# A helical minibinder for a Helotiales cell wall galactomannoprotein

A phenylalanine stands at one end of the binding site on this cell wall galactomannoprotein from Helotiales. Beyond it runs a largely nonpolar helical surface, bordered by an asparagine and several acidic side chains.

Target sequence: MVRCYSFLFFGLIATSTAATVAQVADDITALNLKVKKLTKTVNAYQGGFVGALPQLNALVPVYLSLLKGVADTAALPPSVSVTDSYTIIDLVNSTLAVDNPIAIDALVAKKSLYKAAGLNDFLVAAVGLLELGHESFTLNTLKRVPPEASADGIAVTDVITNALLYGIHVFEAN

Starting binder sequence: DYEETARRLLRLLKEIEARSKKNPRKRKKYERLFRALGSFLFDIVERLADISPEFRREVEELLRR

Co-folded model of the target and the binder:
Amino acid sequence: MVRCYSFLFFGLIATSTAATVAQVADDITALNLKVKKLTKTVNAYQGGFVGALPQLNALVPVYLSLLKGVADTAALPPSVSVTDSYTIIDLVNSTLAVDNPIAIDALVAKKSLYKAAGLNDFLVAAVGLLELGHESFTLNTLKRVPPEASADGIAVTDVITNALLYGIHVFEAN
Amino acid sequence: DYEETARRLLRLLKEIEARSKKNPRKRKKYERLFRALGSFLFDIVERLADISPEFRREVEELLRR
Repeated sequence: MVRCYSFLFFGLIATSTAATVAQVADDITALNLKVKKLTKTVNAYQGGFVGALPQLNALVPVYLSLLKGVADTAALPPSVSVTDSYTIIDLVNSTLAVDNPIAIDALVAKKSLYKAAGLNDFLVAAVGLLELGHESFTLNTLKRVPPEASADGIAVTDVITNALLYGIHVFEAN
Repeated sequence: DYEETARRLLRLLKEIEARSKKNPRKRKKYERLFRALGSFLFDIVERLADISPEFRREVEELLRR
């Protein structure tokens, strides 16, 4: 005799939950910590091809954290309140918008070492990958932000965009 | 451990490949990034003497020519 558990299977099959602003805030905080760790590896870099492997070890968590943020912002409700919008904007402004330019400046300060190691194309590609994820994160978030917060959201994300593009241009020309 | 470091790059390349398949509009851009980072992985594998034969085959298979 087979027991029926249809009510349990019904409850498990039918739902996907929206992401929350709190989850996105956690994603921003986690990403920012990994950006700061990447900066530490760049500051410690003394040159050479093998000497750059710690940057690779730090870069992968940055990208994977960014992809989690991209996924969670894509799963947000279709609109978020003005209050919740400023939770995100103010957090990005005090974390990623500060620490992304610092990370890029650290790379640029080492540009002669990276050139001598033959790593310009690697850095262009790595920062390009981060810029693609940042674009997706930004588009997902700004679609949900009400008109009252839109200009402030654009301004904060432009700080990050401009830093990443600056890094790409430096290593393309280097 | 240099092989562990290189395995992190291999994981990243697999993610780029997966995203390329899911995003046809940006596939060409993802493919360019894959090739640049793949070239770097190939250089790691060629320069590091302690890379296992199993991992070397895995890299060669992903980067197939």

The binder laid its first two helices across this surface, with the second reaching the phenylalanine, target F49. All structures and effects on binding described here were computed, and none was measured. Each mutant carried substitutions in the binder and was compared with the working design, the best up to that point.

## The second helix

S39P replaced a serine that had no lasting contact with the target. It was predicted to be damaging, and no reliable binding pose emerged. Proline lacks a backbone amide hydrogen and probably disturbed the helix.

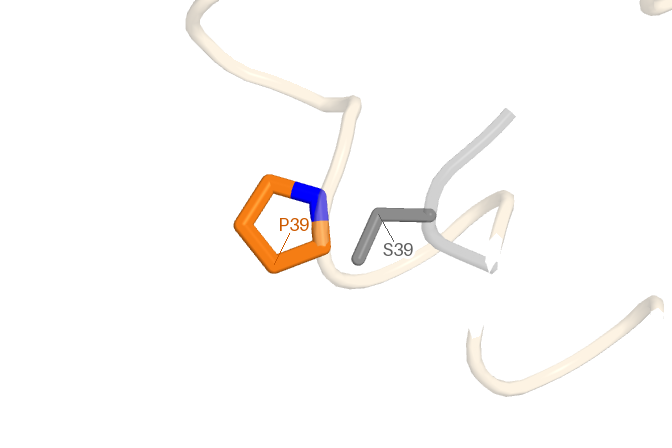
S39P is shown with the old side chain in gray and the new in orange, and no target residue (blue in other close-ups) is near enough to draw. Dashes in these pictures mark polar contacts in a single prediction; the text goes by what most predictions agree on, which may be fewer bonds.

Y30Q exchanged a tyrosine resting against target L132 for glutamine. The mutant was inferior by the score and could not be placed with confidence. A polar amide may cover leucine less well than an aromatic ring does.

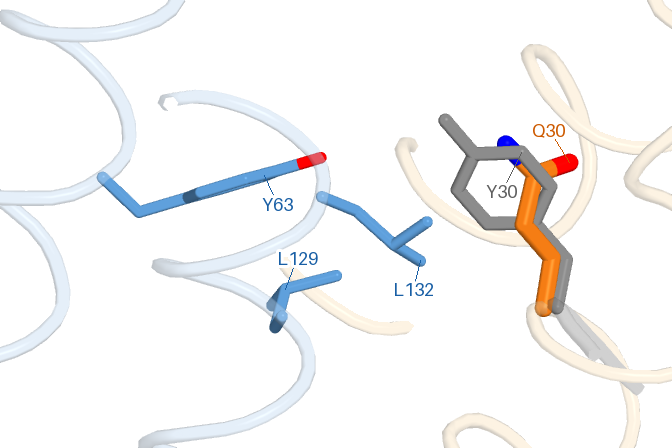
Y30Q is shown with target Y63, L129 and L132.

F40M/F42R changed two phenylalanines: F40 nestled among target F49, L119 and F122, while F42 made no consistent contact. The pair was predicted to be damaging, and the pose was uncertain. Loss of aromatic packing at position 40 is a plausible cause, although the arginine may also have contributed.

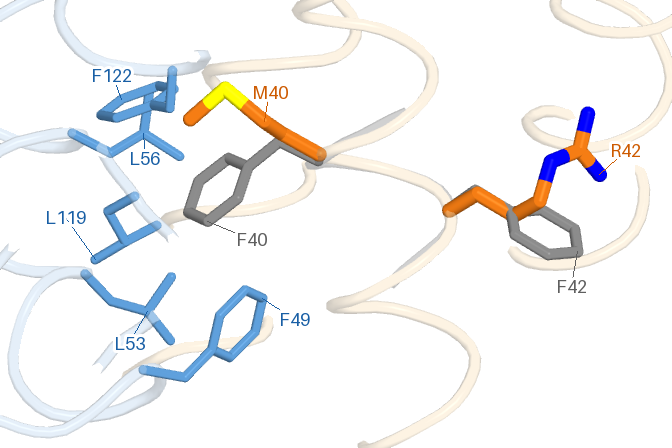
F40M/F42R is shown with target F49, L53, L56, L119 and F122.

## The first helix at target N57

R8N shortened an arginine that hydrogen-bonded to target N57 and lay against both N57 and V60. This mutant was far superior by the score and became the working design. The asparagine kept the hydrogen bond and the contact with target V60. A shorter side chain may lose less freedom on binding, but the contacts alone did not explain so large a gain.

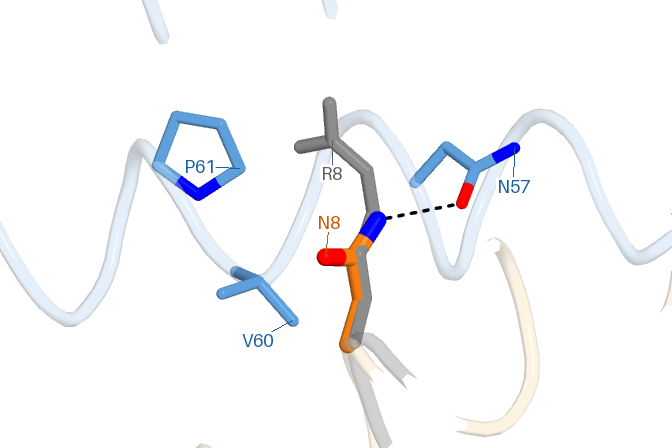
R8N is shown with target N57, V60 and P61.

## The connecting loop and the nonpolar center

K26L/Y30A replaced a loop lysine, salt-bridged to target E135, and the tyrosine beside target L132. The combination was predicted to be severely damaging, with no dependable pose. Leucine cannot form the salt bridge and alanine offers little packing surface, so either loss could have been responsible.

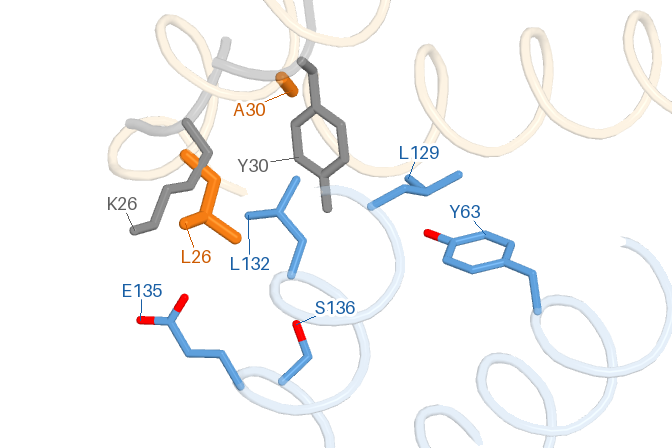
K26L/Y30A is shown with target Y63, L129, L132, E135 and S136.

L12Q/L37F altered a first-helix leucine touching target V60, Y63 and L129, and a second-helix leucine touching target F122 and A125. By the score it was far inferior, and its placement was unresolved. Burying a polar amide, crowding the interface with a ring, or both may have been costly.

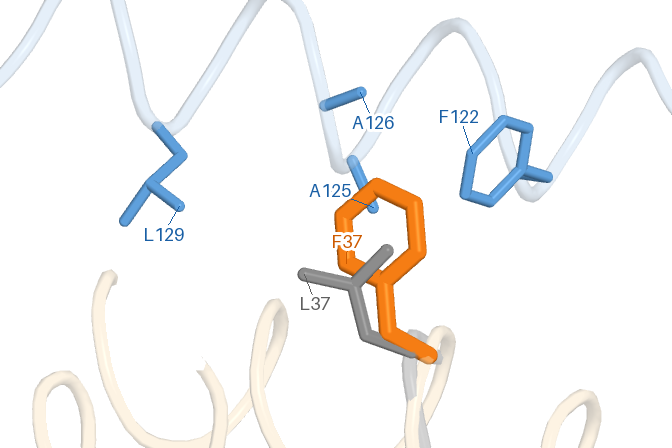
L37F is shown with target F122, A125, A126 and L129.

D1M/L33Y changed the N-terminal aspartate, which had no stable target contact, and a second-helix leucine lying on target A125 and L129. The pair was predicted to be advantageous and was carried forward. The tyrosine retained both neighbors and added target V124, G128 and L132, while the methionine found no steady partner. Binder R32 gained a salt bridge to target E172, and binder A36 and F40 reached target D121 and L56, respectively, although binder L12 lost target L129. The ring's broader coverage was the likelier cause, but neither substitution was tested alone.

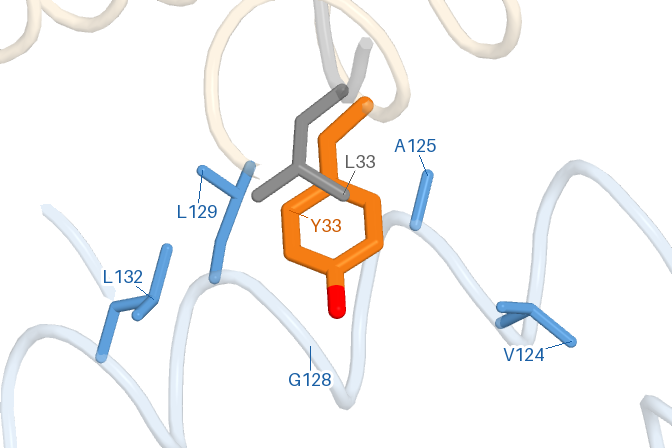
L33Y is shown with target V124, A125, G128, L129 and L132.

L12Q/R32K replaced the leucine against target V60 and Y63 and the arginine paired with target E172. The mutant was far inferior by the score and gave no trustworthy pose. Because lysine preserves the charge and both mutants containing L12Q fared badly, suspicion fell on the glutamine, though its effect was not isolated.

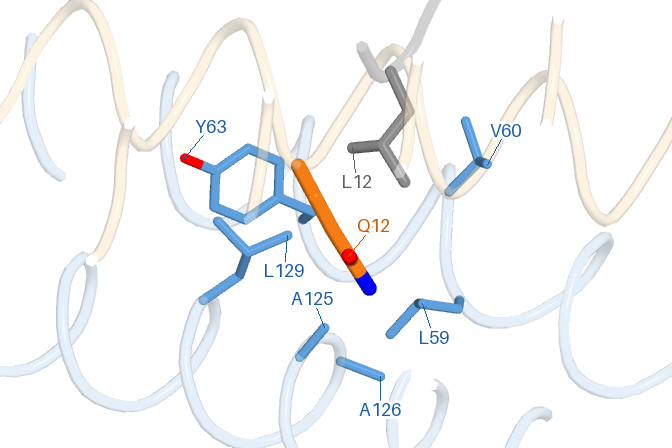
L12Q is shown with target L59, V60, Y63, A125, A126 and L129.

## The edges of the site

N8E/R47W removed the asparagine hydrogen-bonded to target N57 and a second-helix arginine lying against target F49. It was predicted to be damaging. The glutamate touched target V60 without making the hydrogen bond, and the tryptophan met target V50 instead of F49. Either lost interaction could account for the decline.

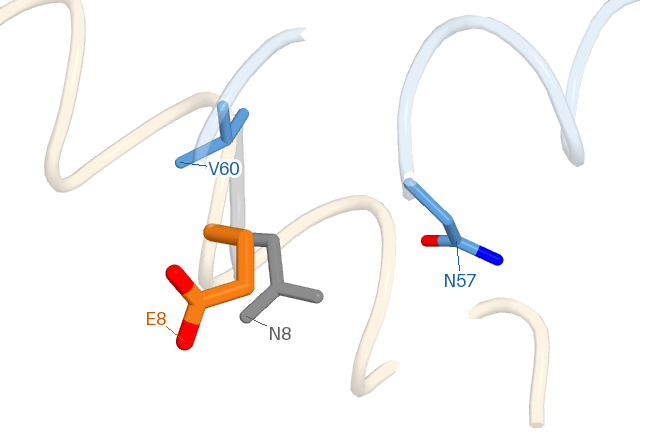
N8E is shown with target N57 and V60.

A36I enlarged a second-helix alanine that touched target D121. Superior by the score, it joined the working design. The isoleucine contacted target A125 as well as D121, probably filling space that a methyl group had left open. The far end also shifted: binder M1 reached target L53 and P54, binder Y2 moved from target V50 to F49, and binder T5 and L9 lost packing against target N57 and L56, respectively.

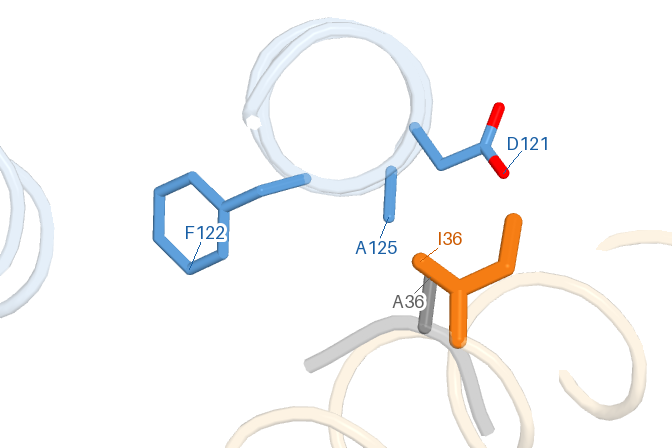
A36I is shown with target D121, F122 and A125.

I16A trimmed a first-helix isoleucine in contact with target L129. The substitution was predicted to be tolerated, but brought no clear gain and was not kept. Alanine still touched target L129 and added Y63, while binder L37 also reached that leucine, suggesting that nearby packing compensated.

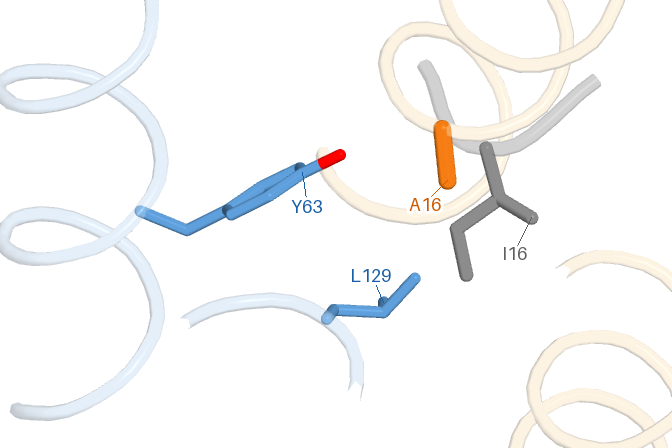
I16A is shown with target Y63 and L129.

E15K reversed the charge of a first-helix residue alongside target L64 and L67. The score was essentially unchanged, and the glutamate stayed. Lysine met the same leucines, so these contacts probably relied on the hydrocarbon stretch common to both side chains.

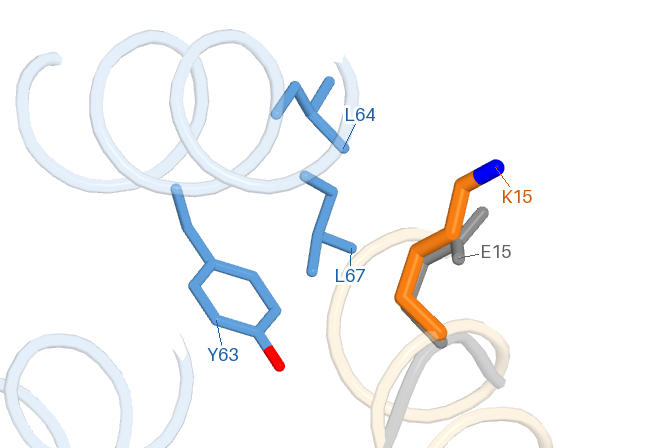
E15K is shown with target Y63, L64 and L67.

## The surfaces around target G128 and N57

N23D/Y33R changed a loop asparagine that grazed target S136 and the tyrosine spanning target V124, A125, G128, L129 and L132. The result was far inferior by the score. The aspartate held no contact, the arginine missed target V124 and L132, and binder R32 lost its salt bridge. A charged side chain probably suited this nonpolar patch poorly, although N23D may have added to the cost.

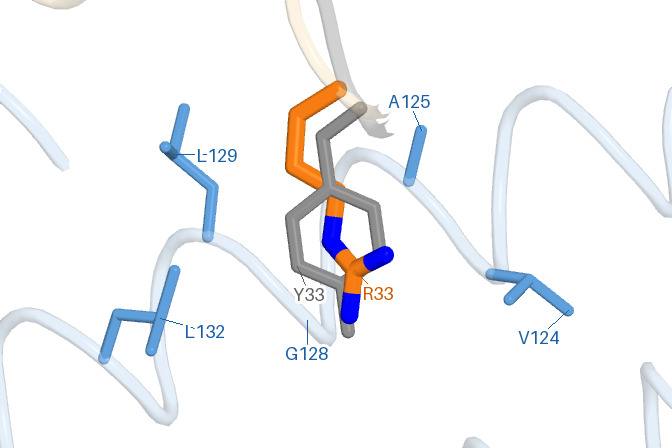
Y33R is shown with target V124, A125, G128, L129 and L132.

N8Y put a ring in place of the asparagine that hydrogen-bonded to target N57 and touched V60. It was predicted to be tolerated, about level with the working design, and was not adopted. The tyrosine lay against target N57, V60 and P61, so wider packing may have offset the missing hydrogen bond.

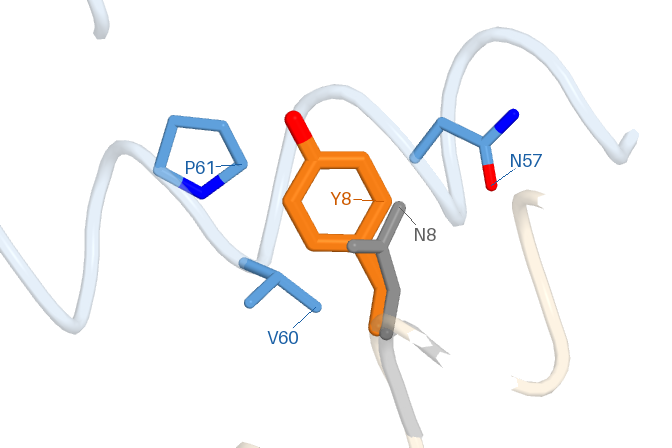
N8Y is shown with target N57, V60 and P61.

I16L/Y33R replaced the isoleucine on target L129 and the tyrosine covering the patch around target G128. This pair was predicted to be strongly damaging. The leucine touched target Y63 and L129, while the arginine retained only target A125 and L129. A second large decline with a different partner substitution pointed toward Y33R as the main cause.

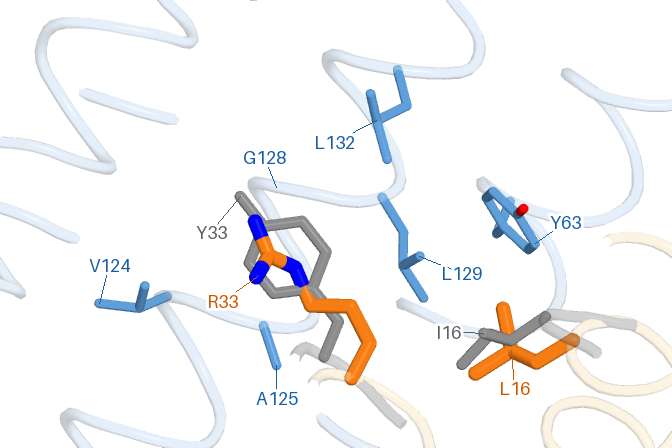
I16L/Y33R is shown with target Y63, V124, A125, G128, L129 and L132.

E4Y/Y33W changed a first-helix glutamate beside target N57 and enlarged the ring over the same nonpolar patch. The mutant was inferior by the score. The new tyrosine still touched target N57, and the tryptophan covered the patch except for target L132. The larger ring may have fitted less well, but the two effects were not separated.

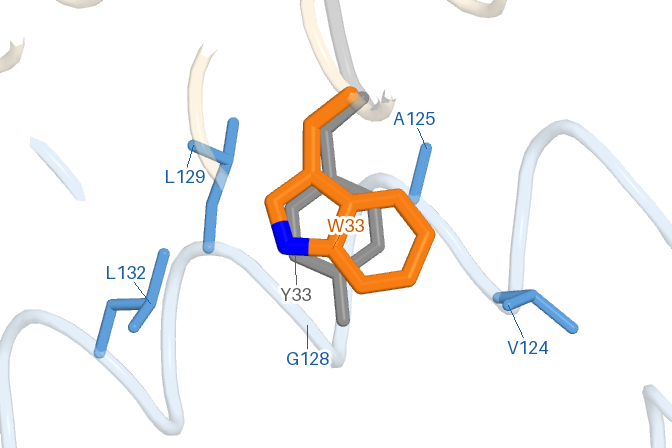
Y33W is shown with target V124, A125, G128, L129 and L132.

## The interface as a whole

The best design carried D1M/R8N/L33Y/A36I. It was far superior to the starting binder by the score, and its interface was predicted with confidence.

Final binder sequence: MYEETARNLLRLLKEIEARSKKNPRKRKKYERYFRILGSFLFDIVERLADISPEFRREVEELLRR

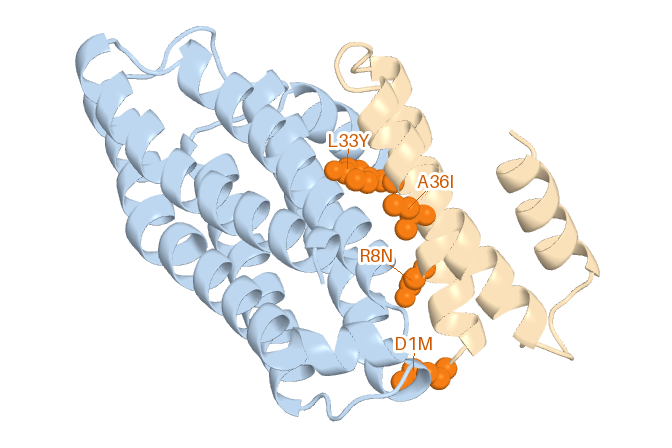
The final complex is shown with the target in pale blue, the binder in pale orange and the substituted side chains as orange spheres.

The predictions favored a binder that covered the target's nonpolar surface closely. On the second helix, this meant tyrosine at position 33 over the patch around target G128 and isoleucine at 36 against target D121 and A125. They also supported keeping tyrosine at 30 beside target L132. At position 8, near target N57, asparagine was preferred to arginine, and tyrosine served about as well as asparagine.

Evidence from paired substitutions, and therefore less certain, favored retaining binder L12, L37 and F40 for nonpolar packing, binder K26 opposite target E135, and binder R47 against target F49. Positions 15 and 16 were more permissive, accepting lysine and alanine, respectively. The predictions disfavored proline within the second helix, glutamine at 30, and mutants carrying glutamine at 12 or arginine at 33, with a smaller penalty for the one carrying tryptophan at 33.